Q: How can a small helical binder grip a patch of strands and loops that mixes charged, polar and hydrophobic side chains? The target is a twin-arginine translocation signal domain-containing protein from Halobellus, possibly just one domain.

Target: MSRNHTPTRSELTRRRLLGAAAAGVSVGVAGCGAALDDAETTATVELSGIPNGLQRYRCTLSQDGEEPITAVDPVLVDGNEFQVVNGGVDSASVVVRAADLSGSVGAAEEPQVVFTVTFGGAVAPADVDLSVGVADDDGGASIPRDRWSVDVSEG

Starting minibinder: QQSRRVRRFYRAFRRARRRGSLSEFREVIRELREFYESGREDEDFNNLFDAMLREYFALRRRRRRRRQ

Predicted complex (target, then binder):
């Protein structure tokens, strides 16, 4: 009956994302065979602030290399109002959009993480590009591009 | 099938707009989003989705101004 869901040290961080996919300790830890390629890179897309809130966005995040995306995670607008509409996992790029239909995103002066993209290997920050196609605040005004930034944690 | 589904979304969108119903707008937008989660990507659906969002938020904004 039980499937030996014993989380390993590295898998604890991703347990909530993978849900019930956790493997047994004796077998799950065998990921050492892939340890030489286990460097991950996370691109964190941020807004410097949303003083007038946020209604929606559509963004493209891409990189010049061949490292595939392994995860795309919404942060600012909840996942039930977020979509991957092109690319994503197993691709080098992703187009995402989100719309705060419920009105749960309020105004904030502090920086906001909007979404993150994880690559399965090392990606240099200079190779990552963010294009913002649409970004509207609660008044319907376009949020300036210079409020958007990408922080890349190298692998 | 695609054109028939697009016409259904457009009719529902126009009905929600005519009635000024935020809840009907949200329902149509969420249904269109779910349709796109089936992996369909084309410019016409993206344009329809963007147009529906613009009108929804414009309606919501007008309604909130009247309450103030």
């Amino acid at each position: 009956m039980s499937r030996n869901h014993t989380p390993t040290r590295s898998e604890l961080t991703r347990r909530r994302l993978l849900g019930a996919a956790a493997a047994g300790v004796s077998v799950g830890v065998a990921g050492c065979g892939a340890a030489l390629d286990d460097a991950e890179t996370t691109a964190t897309v941020e807004l410097s602030g949303i003083p007038n809130g946020l209604q929606r966005y559509r963004c493209t995040l891409s990189q010049d290399g061949e490292e595939p995306i392994t995860a795309v995670d919404p942060v600012l607008v909840d996942g039930n109002e977020f979509q991957v509409v092109n690319g994503g996992v197993d691709s080098a790029s992703v187009v995402v959009r989100a719309a705060d239909l419920s009105g749960s995103v309020g105004a904030a002066e502090e920086p906001q993480v909007v979404f993150t993209v994880t690559f399965g290997g090392a990606v240099a920050p200079a190779d990552v590009d963010l294009s913002v196609g649409v970004a509207d605040d609660d008044g319907g005004a376009s949020i300036p591009r210079d409020r958007w930034s990408v922080d890349v944690s190298e692998g | 099938q695609q054109s028939r589904r697009v016409r259904r979304f457009y009719r529902a969108f126009r009905r929600a707009r005519r009635r000024g119903s935020l809840s009907e707008f949200r329902e149509v937008i969420r249904e269109l989003r779910e349709f796109y989660e089936s992996g369909r990507e084309d410019e016409d659906f993206n344009n329809l989705f963007d147009a529906m969002l613009r009108e929804y938020f414009a309606l919501r904004r007008r309604r909130r101004r009247r309450r103030q």

A: We can compare each variant with the template, the best design so far. All structures and binding effects here are computed, not measured, and may be mistaken.

Q: What does R30→L + E41→W + F57→Y do to the binder?

A: Computed binding goes down. In the template, R30 in helix 2 pairs with target E81, loop residue E41 lies against target V85 and N86, and F57 in helix 3 covers the patch around target A99. The variant cannot be placed reliably, so the cause is unclear.

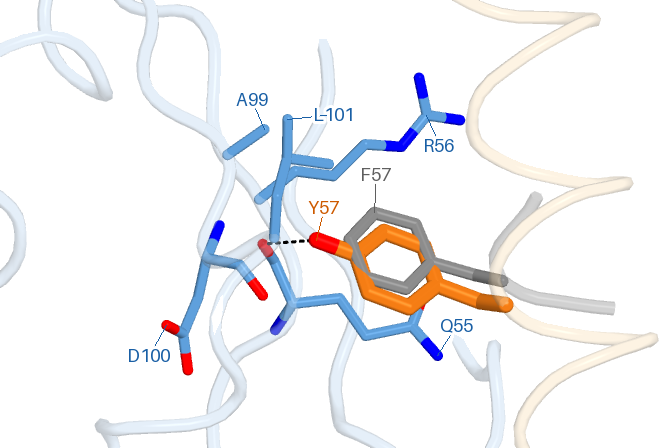
F57→Y beside target Q55, R56 and A99, with the old side chain gray, the new orange and target residues blue. Dashes in these pictures mark polar contacts in a single prediction; a bond that most other predictions lack is treated as absent in the text.

Q: And R33→N + Y36→E, in helix 2 and the following loop?

A: Predicted binding is about unchanged. N33 preserves arginine's hydrogen bonds to target N80 and Q83, while E36 gives up tyrosine's contact with Q83.

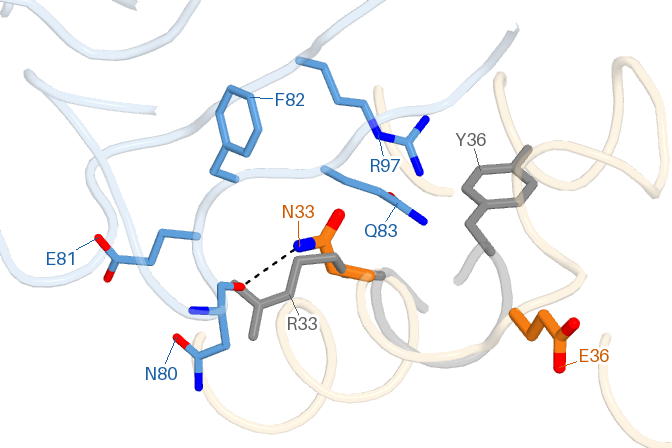
R33→N + Y36→E near target N80 and Q83.

Q: What about R26→L + Y56→F, in helices 2 and 3?

A: Computed binding holds level. Both positions still rest against target L101, although phenylalanine lacks the hydroxyl that bonded to its backbone.

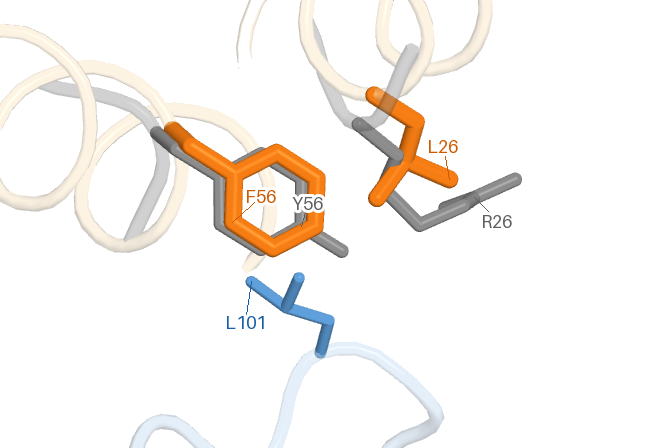
R26→L + Y56→F around target L101.

Q: How does E41→V + N46→D + D50→E fare?

A: It is a predicted gain and becomes the template. In helix 3, D46 replaces a hydrogen bond to target R97 with salt bridges to target R58 and R97. The longer E50 reaches R97 while still pairing with target R56 and R58. V41 has no stable contact, so better charge matching is the likely explanation.

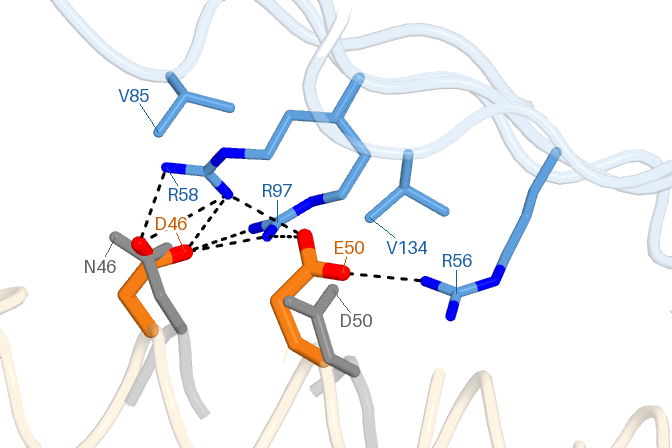
N46→D + D50→E facing target R56, R58 and R97.

Q: What happens with R33→N + Y36→L?

A: Computed binding goes up, and both mutations carry forward. N33 hydrogen-bonds to target Q83, where arginine only packed, and L36 leaves tyrosine's contact with target V85. Binder G39 and V41 gain backbone hydrogen bonds to target V84 and V85. Smaller side chains may let the loop settle along that strand.

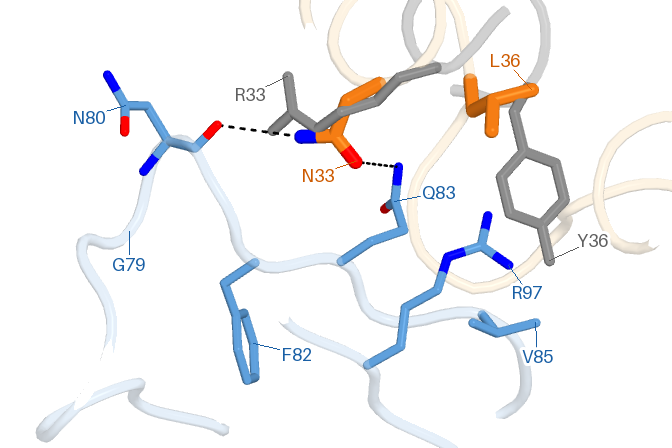
R33→N + Y36→L near target N80, Q83 and V85.

Q: And E37→A + Y56→F?

A: That is a large predicted loss. Loop position 37 only grazes the target either way, and position 56 still meets target L101. However, binder N33 and G39 lose backbone bonds to the strand, suggesting an indirect disturbance.

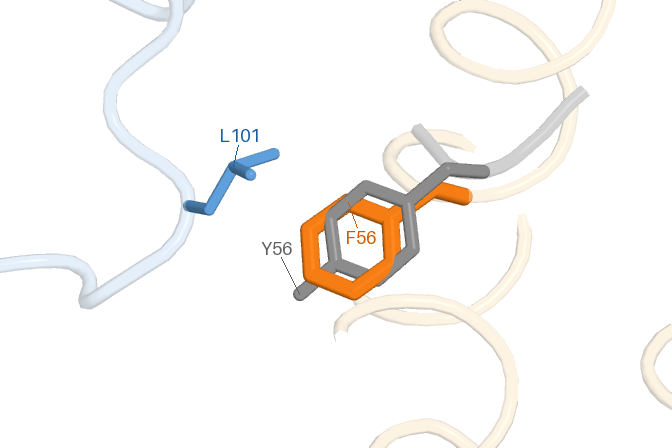
Y56→F beside target L101.

Q: What about G39→L + V41→L, in the loop?

A: It is expected to be a much weaker binder. The backbone bonds to target V84 and V85 disappear. The loop may need glycine's flexibility, valine's preference for extended backbones, or both.

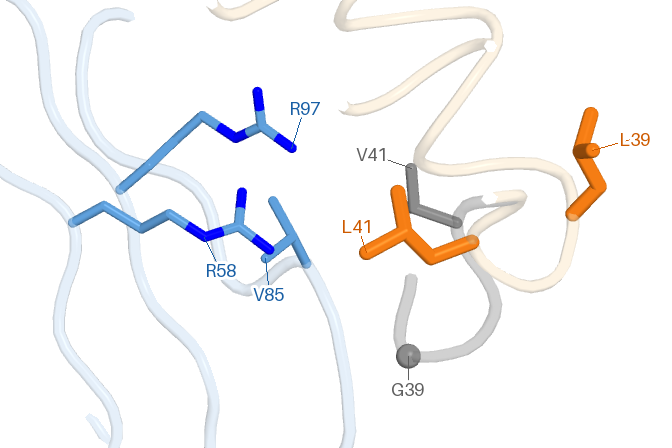
G39→L + V41→L near target V85, with the old binder overlaid on the new pose.

Q: How does V6→Y + F49→V + Y56→F do?

A: It is more likely to bind, by the model, and becomes the template. Position 6 in helix 1 makes no lasting contact, while V49 and F56 maintain packing with target R97 and L101 respectively. Binder R30 and E34 gain contacts with target N80, perhaps through subtle repacking, but no single mutation can take the credit.

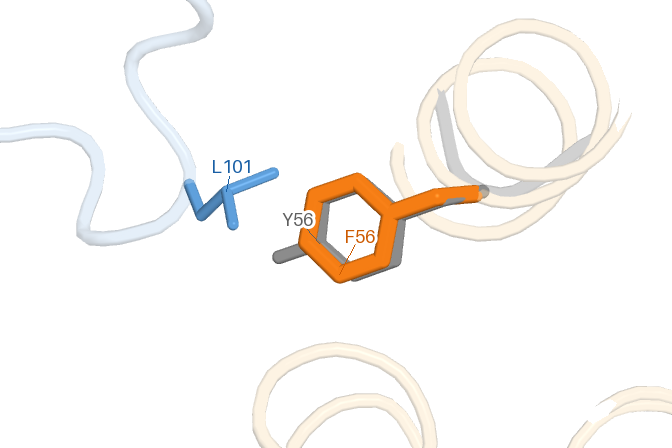
Y56→F next to target L101.

Q: And R26→H + D46→Q + R64→L?

A: Computed binding drops. H26 loses arginine's bond to the target L101 backbone, and L64 loses a marginal contact with target D138. Neutral Q46 trades its salt bridges for a hydrogen bond to target R97, plausibly part of the cost.

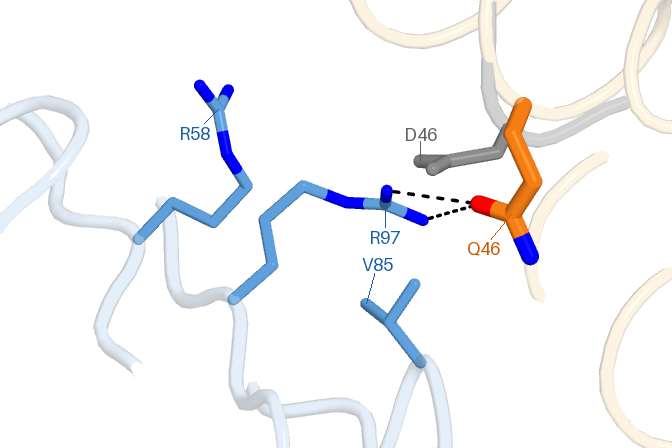
D46→Q beside target R58 and R97.

Q: What comes of L53→Y + R63→L, in helix 3?

A: A predicted loss. Position 63 stays off the interface. Y53 adds contacts with target Q83 and L101, but the binder shifts and its R30 parts from target E81. The ring may be too bulky for leucine's space.

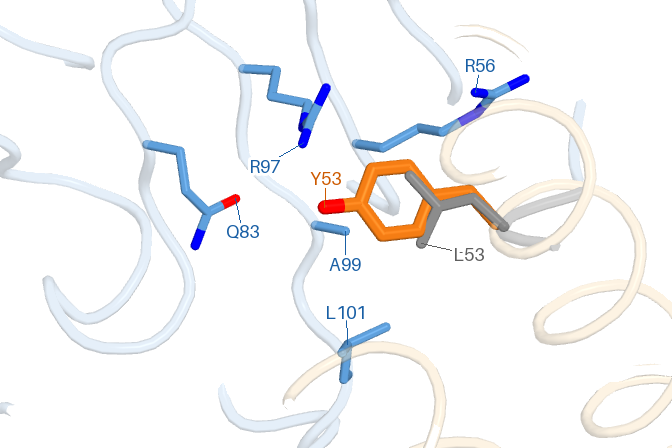
L53→Y among target Q83, R97 and A99, with the old binder overlaid on the new pose.

Q: What about N33→Q + V41→Y + F57→Q?

A: Computed binding falls sharply. Q33 loses the hydrogen bonds to target N80 and Q83, and the loop's backbone pairing goes too. Q57 hydrogen-bonds to target Q55 and R56 but abandons the ring's packing against target A99 through L101. Any of these losses could matter.

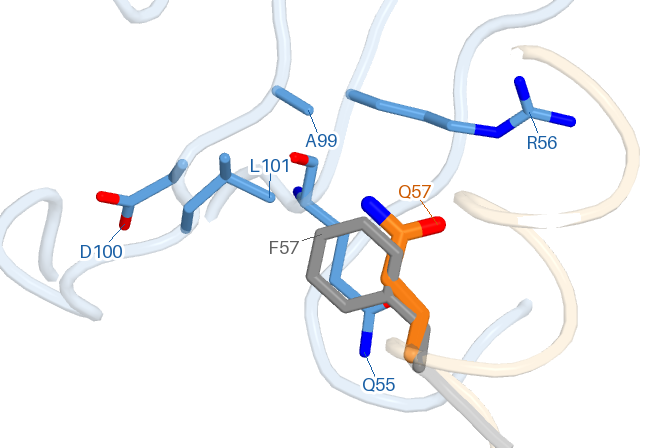
F57→Q near target Q55, R56 and A99.

Q: And E34→A + D42→P?

A: The prediction hardly moves. A34 gives up a hydrogen bond to target N80, which therefore seems dispensable. Position 42 has no regular partner before or after.

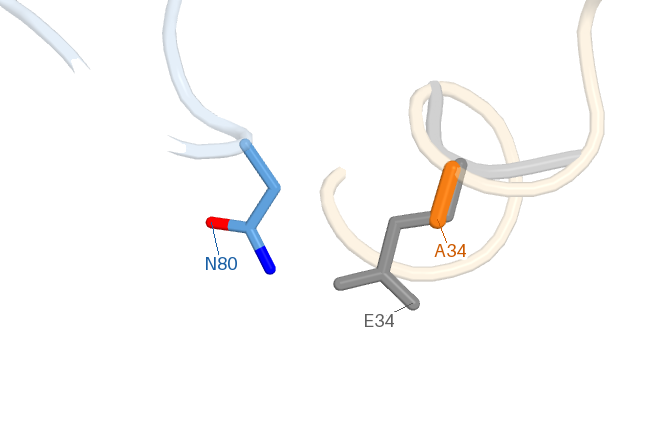
E34→A beside target N80.

Q: How does R30→M + E50→R + F57→M fare?

A: It is far less likely to bind, by the model, and no dependable pose emerges. R50 would put positive charge among the target arginines that glutamate paired with. Repulsion is plausible, but R30's charge and F57's ring are also removed.

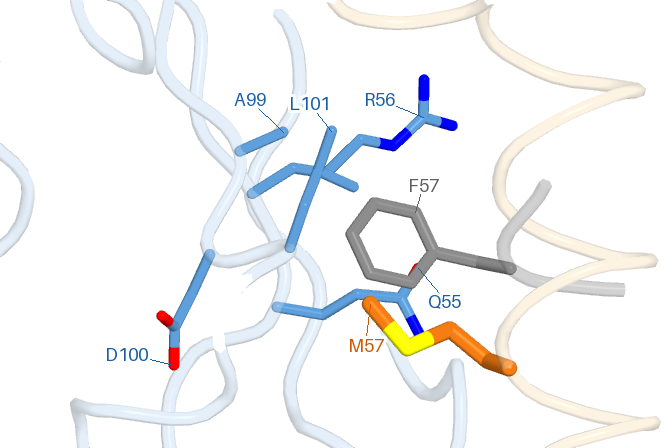
F57→M near target R56, A99 and L101.

Q: What does R30→L + N33→T + V49→E do?

A: It brings a large predicted loss. E49 forms a salt bridge with target R97, but L30 cannot pair with target E81, T33 loses asparagine's hydrogen bonds, and the binder shifts. An added charge pair apparently cannot compensate.

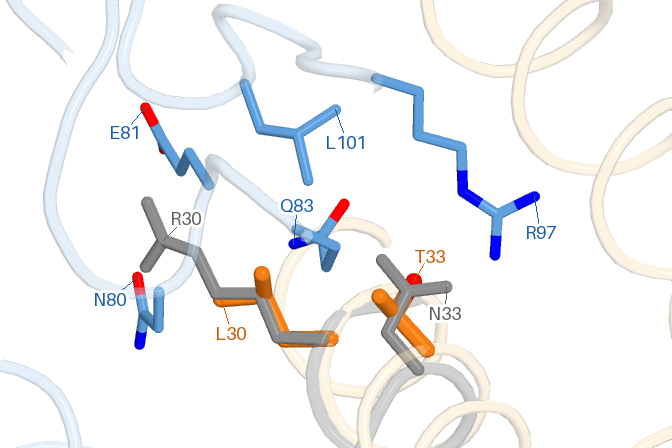
R30→L + N33→T near target N80, E81 and Q83, with the old binder overlaid on the new pose.

Q: And E34→D + S38→P + L53→Q?

A: Expected binding stays about the same. D34 still bonds to target N80, and position 38 still skims target V84. Q53 keeps only target A99 among leucine's partners, suggesting some tolerance there.

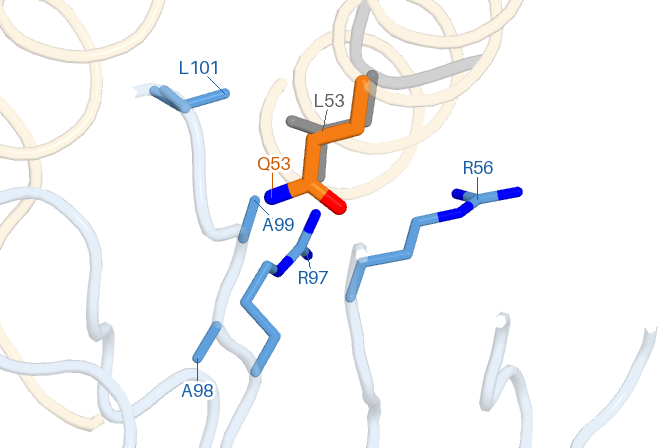
L53→Q among target R56, R97 and A99.

Q: What about E34→D + E37→M + D46→G?

A: It is expected to be a far weaker binder. M37 gains packing against target Q83 and V84, but the pose moves, D34 leaves target N80, and G46 forfeits the salt bridges to target R58 and R97. As with D46→Q, losing the acid is a likely contributor.

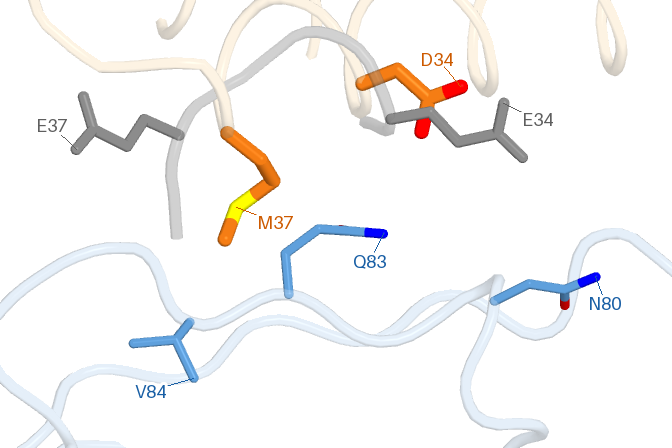
E34→D + E37→M near target N80, Q83 and V84.

Q: Which design comes out best overall?

A: The template carrying V6→Y + R33→N + Y36→L + E41→V + N46→D + F49→V + D50→E + Y56→F. It is a large predicted gain over the start, with a confidently modelled interface.

Final design: QQSRRYRRFYRAFRRARRRGSLSEFREVIRELNEFLESGRVDEDFDNLVEAMLREFFALRRRRRRRRQ

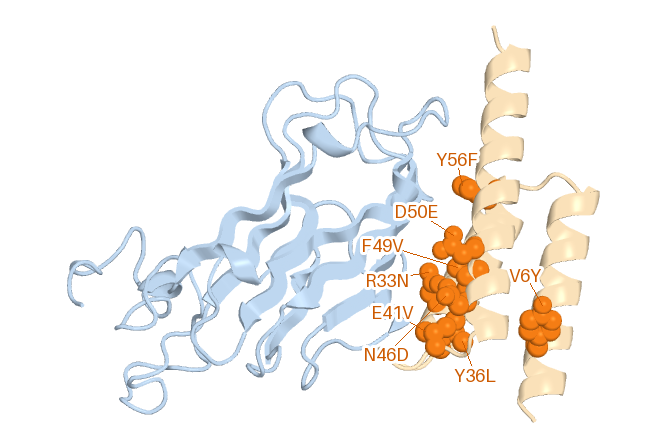
The final complex, with the target pale blue, the binder pale orange and side chains that differ from the start as orange spheres.

Q: So what does this target want from a binder?

A: The predictions favor acids at binder positions 46 and 50, facing target R56, R58 and R97. They favor G39 and V41 for backbone pairing with target V84 and V85, asparagine at 33 for hydrogen bonds to target N80 and Q83, and arginine at 30 opposite target E81. Hydrophobic binder residues complete the interface: I29 and F56 against target L101, and L53 and F57 around target A99.

They disfavor removing or reversing those acids, enlarging positions 39, 41 or 53, and replacing R30 or F57. Because the mutations come in groups, each preference is an inference, but new contacts repeatedly fail to improve computed binding when existing salt bridges or backbone pairing are lost.